The target is the PRC barrel domain of ribosome maturation factor RimM from Rhodospirillum rubrum.

Target sequence: EDEYYHADLIGLPVDLVDGGRLGVVHSVHDFGAGDMLEVTLAQGRRSVLLPFTKAVVPLVDVKAGRLVADPPLGL

Starting binder: SNPNVDEKYARRVLEELHRRIMSGEKVVKGEIPLKDGRIVHVKVEKKGENVYDVSLYLEKLNGEKVLQKEITVQKFIVKVALLIILEIIANIQ

Predicted starting complex, target first:
């Protein structure tokens, strides 16, 4: 089954589509009109907030314990 | 609920910051006094065409400002970032 709970994603590494590591999933925020993925960068206090869509997060692989993101330009 | 935090006031401050940044201001700042004398500082800054930083500092009683959180977002997500900030404020220890 390809289903997963948002809680299963917390703490997983998030890699960039072009290689490298963006950070670690801090949380998933559900505001009704669309989910937002919060990724904590290496520095602990800084995070980025990404739309949780296939375009921005093309891979969610709970079995492998990782995600892959293609963040918008400048983020 | 957190007895140090007037959450309704905090929400109103953050909503005003959102309105101002969406209207075209490049840097907006707000302050939310806590009942114990500390002060929460929130800043929203336009860093690029579609890049915004939202930051939260806590000013201790001795005047020291300590960064608590910084969130980088696209323009249309600034409101969500401020809701995250509000939740952090509501849970300040």
């Amino acid at each position: 089954e390809d289903e997963y709970y948002h809680a299963d994603l917390i703490g997983l590494p998030v890699d960039l589509v072009d290689g490298g590591r963006l950070g670690v999933v801090h949380s998933v925020h559900d505001f009704g009109a669309g989910d937002m993925l919060e990724v904590t960068l290496a520095q602990g206090r800084r995070s980025v907030l990404l739309p949780f869509t296939k375009a921005v997060v093309p891979l969610v692989d709970v079995k492998a314990g990782r995600l892959v993101a293609d963040p918008p330009l400048g983020l | 609920s957190n007895p140090n935090v007037d959450e309704k006031y905090a929400r109103r401050v953050l909503e005003e910051l959102h309105r101002r940044i969406m209207s075209g201001e490049k840097v907006v700042k707000g302050e939310i006094p806590l009942k114990d004398g500390r002060i929460v500082h929130v800043k929203v800054e336009k860093k690029g065409e579609n890049v915004y930083d939202v930051s939260l500092y806590l000013e201790k009683l001795n005047g020291e400002k300590v960064l608590q959180k910084e969130i980088t977002v696209q323009k249309f997500i600034v409101k969500v970032a401020l809701l995250i900030i509000l939740e952090i404020i509501a849970n300040i220890q």

Every structure and effect described here is computed rather than measured, with each effect based on how a prediction model rates the interface.

## Trial 1: Val51Lys + Ile84Ser

Binder Val51 rests against target Gly74, and binder Ile84, on helix 2, against target His29 and Leu49. For Val51Lys + Ile84Ser, the predicted result is a large loss of binding relative to the starting design, which remains the incumbent. The model cannot place this variant reliably. Replacing two hydrophobic contacts with polar groups is a plausible cause, though either change could dominate.

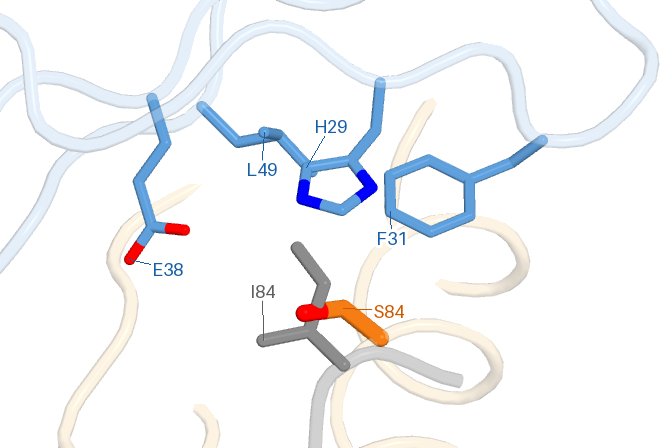
Ile84Ser near target His29, Phe31, Glu38 and Leu49, with the old side chain gray, the new one orange and target residues blue. Throughout, dashed lines are the polar contacts of just the one model drawn; only those that persist from model to model count as bonds in the text.

## Trial 2: Gln68Asp

Gln68, on binder strand 4, only grazes target Arg45. The model classes Gln68Asp as affinity-neutral, so the incumbent stays. Aspartate is just as peripheral, apparently too poorly placed to exploit the arginine's charge.

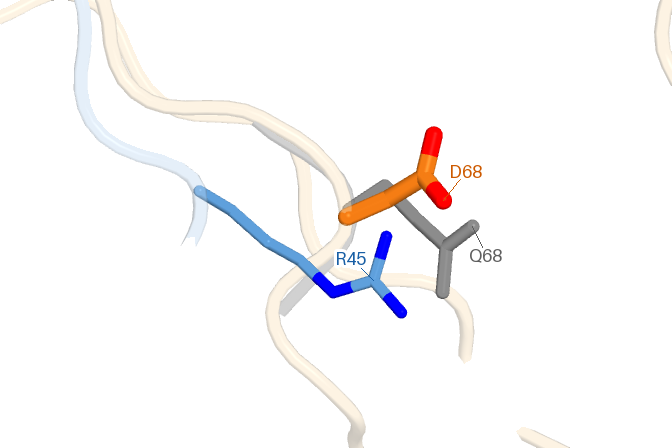
Gln68Asp beside target Arg45.

## Trial 3: Leu67Val + Lys69Glu

On the same strand, Leu67 brushes target Arg45 and Lys69 forms a salt bridge with target Glu38. When Leu67Val + Lys69Glu is introduced, predicted binding declines sharply, and the pair is dropped. No dependable pose emerges. Repulsion between the two glutamates is the likely problem, but it is not tested alone.

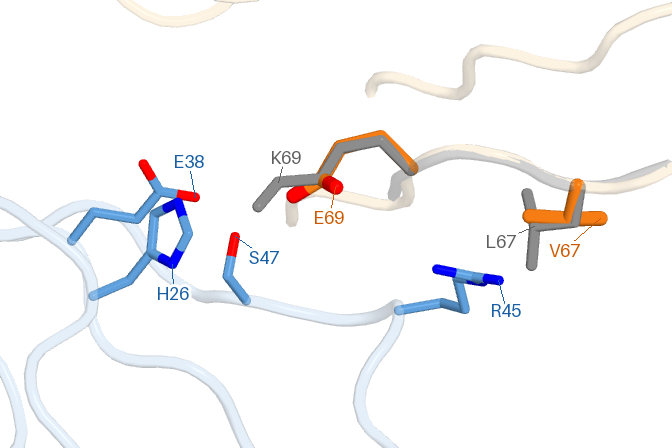
Leu67Val + Lys69Glu overlaid on the earlier pose, with target His26, Glu38, Arg45 and Ser47.

## Trial 4: Phe76Tyr

The binder is changed by Phe76Tyr on helix 2, where the old ring skims target Met36 and Pro51. What follows is a predicted enhancement of binding, and this becomes the incumbent. Tyrosine settles against Met36, suggesting that the benefit comes from better seating of the ring on a flexible, nonpolar side chain.

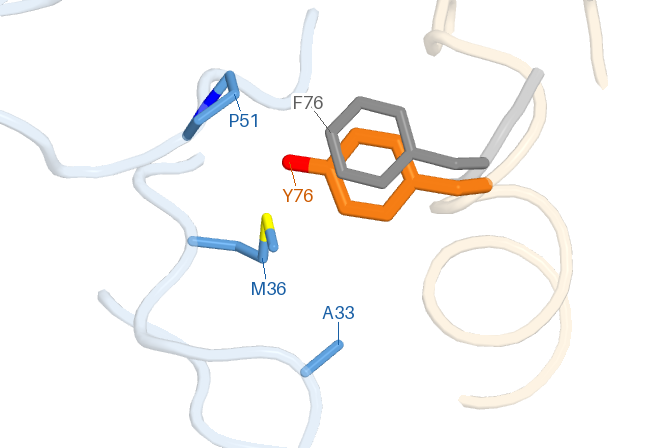
Phe76Tyr with target Ala33, Met36 and Pro51.

## Trial 5: Glu70Pro + Ile84Val

Binder Glu70 pairs its backbone with target Arg45 and Ser47, while its side chain lies along target Arg46 in a salt bridge. Binder Ile84 contacts target His29 and Leu49. Per the model, Glu70Pro + Ile84Val probably impairs recognition severely, so neither change is kept. The binding mode becomes uncertain. Proline lacks the amide hydrogen used in strand pairing, a likely culprit, though the smaller Val84 may contribute.

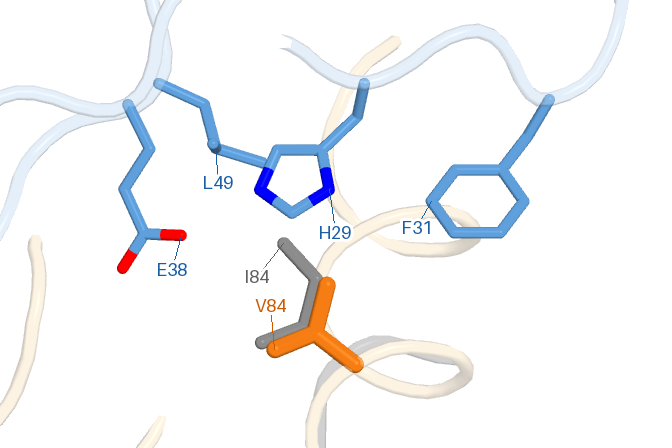
Ile84Val overlaid on the earlier pose, with target His29, Phe31, Glu38 and Leu49.

## Trial 6: Val51Ile + Gln74Ser

Binder Val51 touches target Gly74, and the binder's loop residue Gln74 lies against target Pro72 and Leu75. Honestly, Val51Ile + Gln74Ser looks like a step backward in the prediction, and it is set aside. Ile51 keeps its contact, but Ser74 has no lasting partner, perhaps because it is too short. Binder Ile71 and Tyr76 also lose their packing with target Leu49 and Met36, respectively.

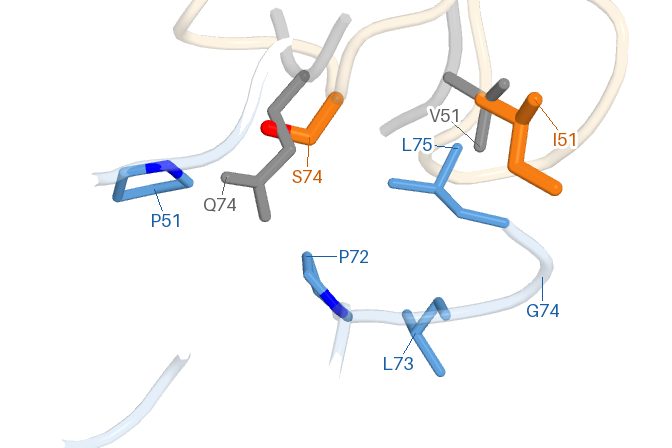
Val51Ile + Gln74Ser with target Pro51 and Pro72 through Leu75.

## Trial 7: Gln74Ile + Ile84Asn

Binder Gln74 meets target Pro72 and Leu75, while binder Ile84 covers target His29 and Leu49. Computed binding for Gln74Ile + Ile84Asn shows a large loss, and the incumbent stands. Ile74 preserves both loop contacts, but Asn84 only grazes target His29, Phe31 and Glu38, and binder Tyr76 comes off target Met36. Lost hydrophobic packing at position 84 seems the likelier cause.

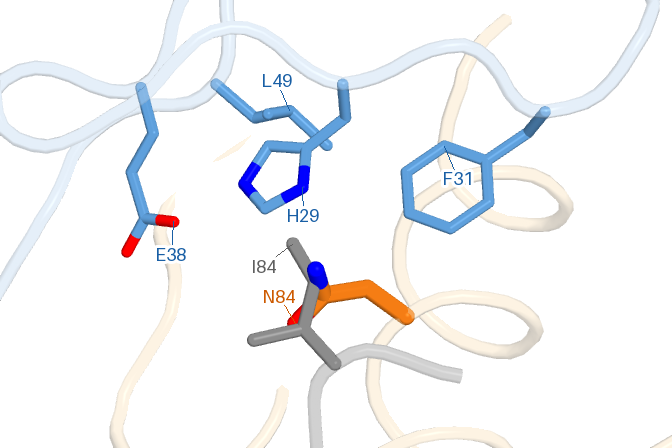
Ile84Asn with target His29, Phe31, Glu38 and Leu49.

## Trial 8: Glu70Val + Val73Ala

Binder Glu70 supplies strand pairing and a salt bridge to target Arg46, and binder Val73 leans on target Leu49. Glu70Val + Val73Ala is predicted to be strongly affinity-enhancing, and both changes are carried forward.

Val70 gives up the salt bridge but retains the backbone bonds and the packing along Arg46, and Ala73 still reaches Leu49. Binder Val51 gains contact with target Leu75 and binder Thr72 with target Val48, although binder Tyr76 loses target Met36. Valine's preference for β-strands may steady the pairing, and alanine may let the strand sit closer. Their shares cannot be separated.

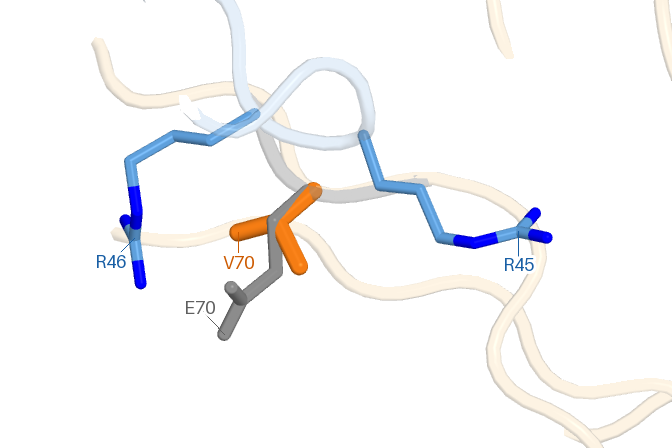
Glu70Val with target Arg45 and Arg46.

## Trial 9: Leu67Ile + Gln74Asp

Binder Leu67 now hydrogen-bonds through its backbone to target Arg45, and binder Gln74 still rests on target Pro72 and Leu75. With Leu67Ile + Gln74Asp introduced, modelled binding falls steeply, so the variant is discarded. Ile67 keeps the bond, but Asp74 hardly reaches its partners, and binder Ile71 slips off target Leu49. A short, charged side chain probably suits this nonpolar loop poorly.

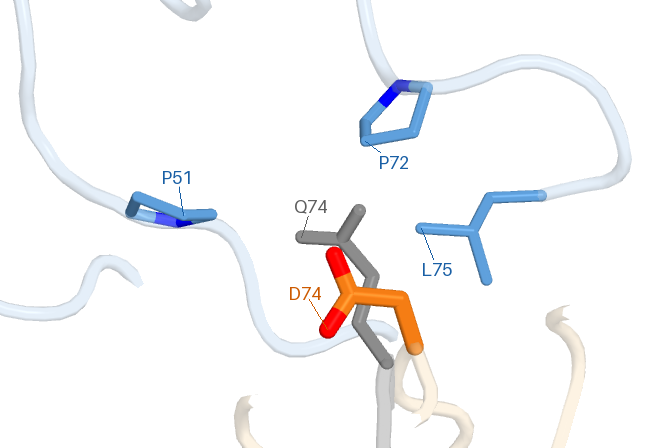
Gln74Asp with target Pro51, Pro72 and Leu75.

## Trial 10: Val70Lys

The binder is changed by Val70Lys, where valine pairs with the target strand and lies along target Arg46. The predicted consequence is impaired binding, so valine stays. Lysine maintains the pairing but brings a positive charge close to Arg46, which loses its salt bridge to binder Asp53 and its hydrogen bond to binder Thr72. Thr72 also leaves target Val48. Repulsion plausibly unsettles this network.

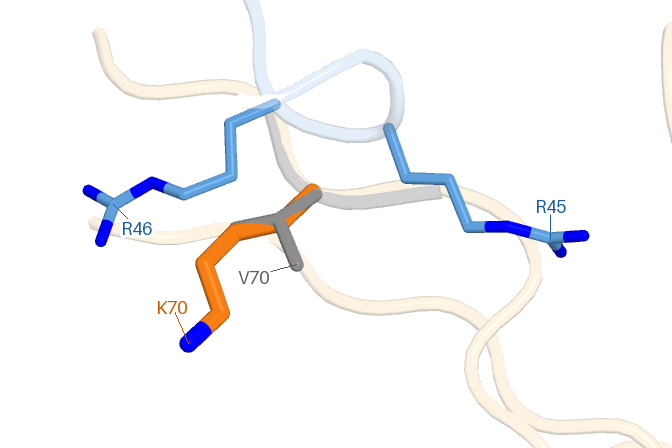
Val70Lys with target Arg45 and Arg46.

## Trial 11: Val51Leu + Asp53Asn

On binder strand 3, Val51 contacts target Gly74 and Leu75, and Asp53 makes the salt bridge to target Arg46. Per the model, Val51Leu + Asp53Asn probably weakens recognition greatly, and the pair is rejected. Leu51 keeps both contacts, whereas Asn53 scarcely meets the arginine. Since asparagine is about the size of aspartate, the missing charge is the leading suspect.

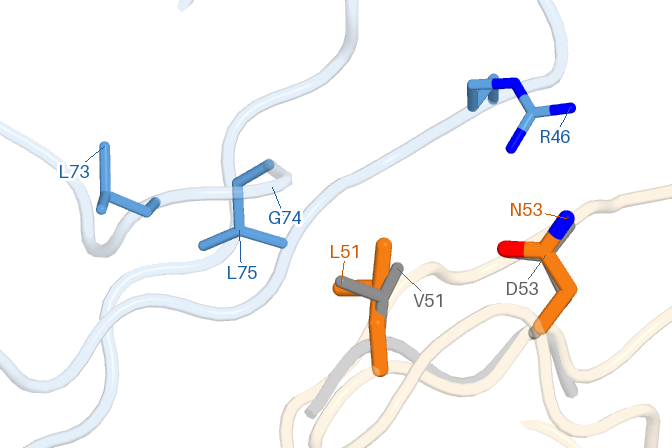
Val51Leu + Asp53Asn with target Arg46, Leu73, Gly74 and Leu75.

## Trial 12: Gln68Ile + Ile77Ala

Binder Gln68 sits at the fringe of target Arg45, while Ile77 on helix 2 touches target Met36, Leu49 and Pro51. Gln68Ile + Ile77Ala looks like an improvement in predicted binding and becomes the incumbent.

Ile68 remains peripheral, and Ala77 keeps only Met36. Binder Val51 also loses target Leu75, and binder Ile84 loses a contact with target Phe31. The contacts do not explain the gain. Isoleucine favors strands and alanine favors helices, so either might support the binder's fold.

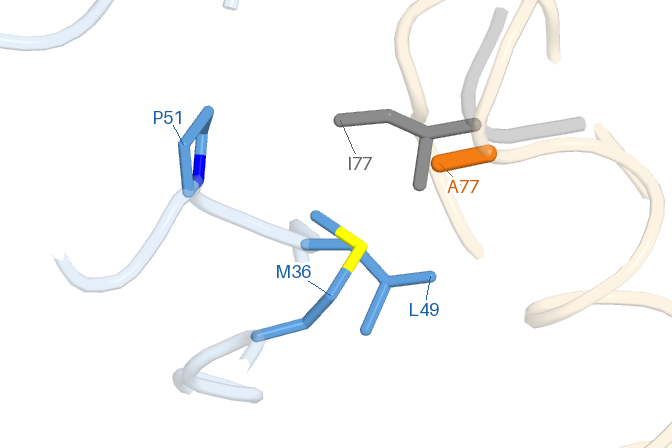
Ile77Ala with target Met36, Leu49 and Pro51.

## Trial 13: Ile84Tyr

Binder Ile84 still sits against target His29 and Leu49. For Ile84Tyr, the result is a large predicted loss of binding, so isoleucine is retained. Tyrosine hydrogen-bonds to target His26 and Glu38 and presses against His29 and Glu38, but abandons Leu49. The new polar contacts apparently cannot replace a compact hydrophobic fit.

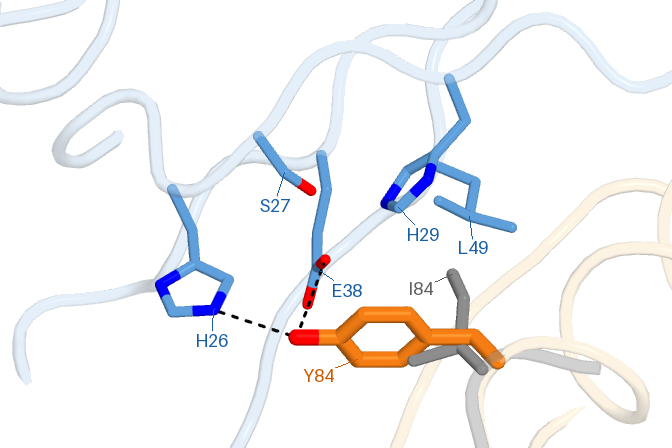
Ile84Tyr with target His26, Ser27, His29, Glu38 and Leu49.

## Trial 14: Tyr76Gln + Ala77Leu

In the incumbent, Tyr76 lies over target Ala33 and Met36, and Ala77 also touches that methionine. The model classes Tyr76Gln + Ala77Leu as affinity-reducing, and neither change survives. Gln76 finds no consistent contact, while Leu77 adds target Leu49 and Pro51, much as isoleucine did. Losing the ring, restoring bulk at position 77, or both could be responsible.

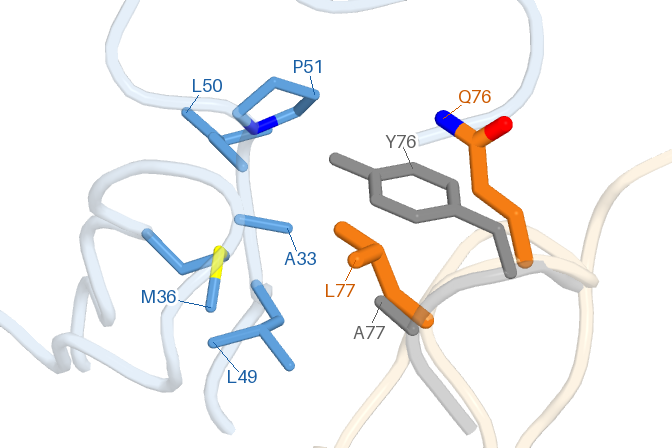
Tyr76Gln + Ala77Leu with target Ala33, Met36, Leu49, Leu50 and Pro51.

## Trial 15: Leu67Pro

Binder Leu67 holds target Arg45 by a backbone hydrogen bond. When Leu67Pro is introduced, predicted binding holds steady, and the incumbent keeps leucine. The bond persists, presumably because it uses the carbonyl oxygen, which proline still offers.

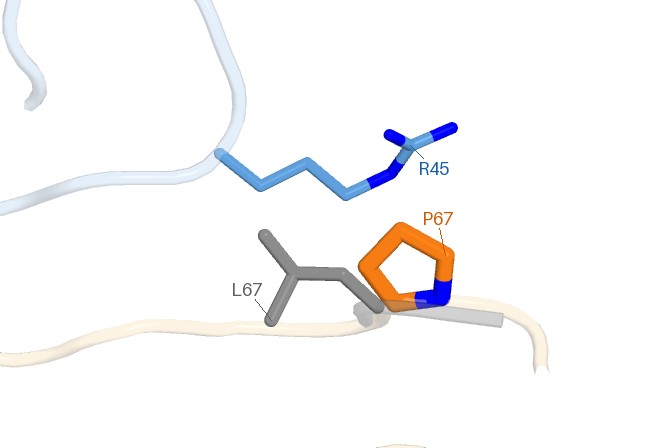
Leu67Pro beside target Arg45.

## Trial 16: Lys69Asn + Ile71Ser

Binder Lys69 pairs with the charge of target Glu38, and binder Ile71 rests on target Leu49. Changing them by Lys69Asn + Ile71Ser brings a predicted impairment, leaving the incumbent in place. Asn69 merely brushes target Arg45, and Ser71 hydrogen-bonds to target Ser47. Binder Val80 gains target His29, but binder Leu67 loses its bond to Arg45. The new contacts seem a poor trade for a salt bridge and nonpolar packing.

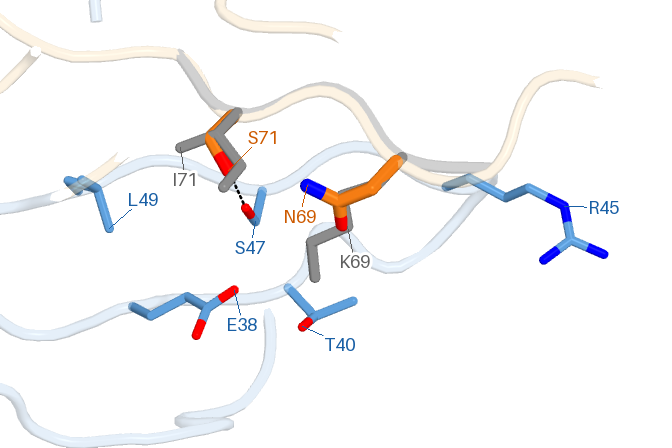
Lys69Asn + Ile71Ser with target Glu38, Thr40, Arg45, Ser47 and Leu49.

## Trial 17: Val70Asp

Binder Val70 bonds to the backbones of target Arg45 and Ser47 and flanks target Arg46. Per the model, Val70Asp probably impairs recognition, and it is not adopted. Aspartate gains a salt bridge to Arg46, and binder Lys69 a hydrogen bond to Ser47, but binder positions 67 and 70 both lose their bonds to Arg45. Aspartate is a poor strand former, so frayed pairing may outweigh the attraction.

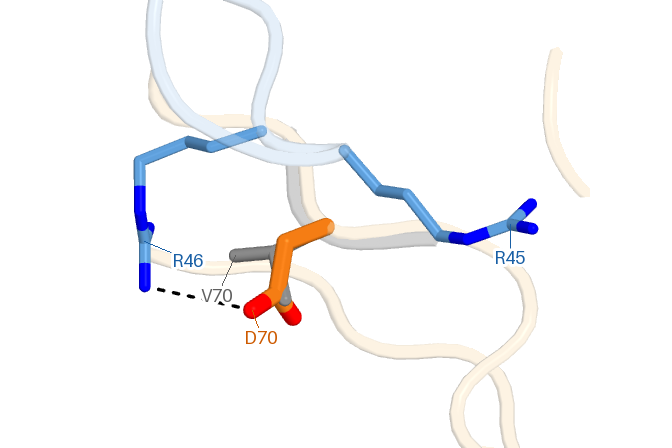
Val70Asp with target Arg45 and Arg46.

## What the predictions favor

The best design carries Gln68Ile + Glu70Val + Val73Ala + Phe76Tyr + Ile77Ala. It has a confidently modelled interface and is predicted to bind far better than the start.

Final binder: SNPNVDEKYARRVLEELHRRIMSGEKVVKGEIPLKDGRIVHVKVEKKGENVYDVSLYLEKLNGEKVLIKVITAQKYAVKVALLIILEIIANIQ

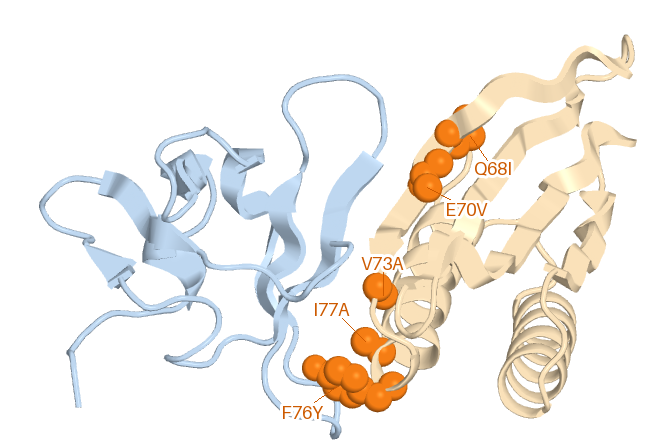
The final complex, with the target pale blue, the binder pale orange and side chains that differ from the start as orange spheres.

The predictions favor a binder strand that pairs, through positions 70 and 72, with the backbone of target Arg45, Ser47 and Leu49. Valine at binder position 70 does better than lysine or aspartate. Charge appears more useful to either side, with binder Asp53 facing target Arg46 and binder Lys69 facing target Glu38, although that evidence comes from paired changes.

Around the strand, the favored surface is mostly nonpolar. Binder Ile71, Ala73, Val80 and Ile84 surround target Leu49, and the untested Val80 and Leu83 cover target Phe31. Binder Tyr76 and a small Ala77 meet target Met36, while binder position 74 seems to need enough reach for target Pro72 and Leu75. Binder positions 67 and 68 look tolerant.

The predictions argue against polar or bulky replacements for binder Ile84, short polar residues at 71 and 74, poor strand formers at 70, and like charges beside target Arg46 or Glu38. Extra hydrogen bonds or salt bridges are not favored when they cost strand pairing or packing against target Leu49.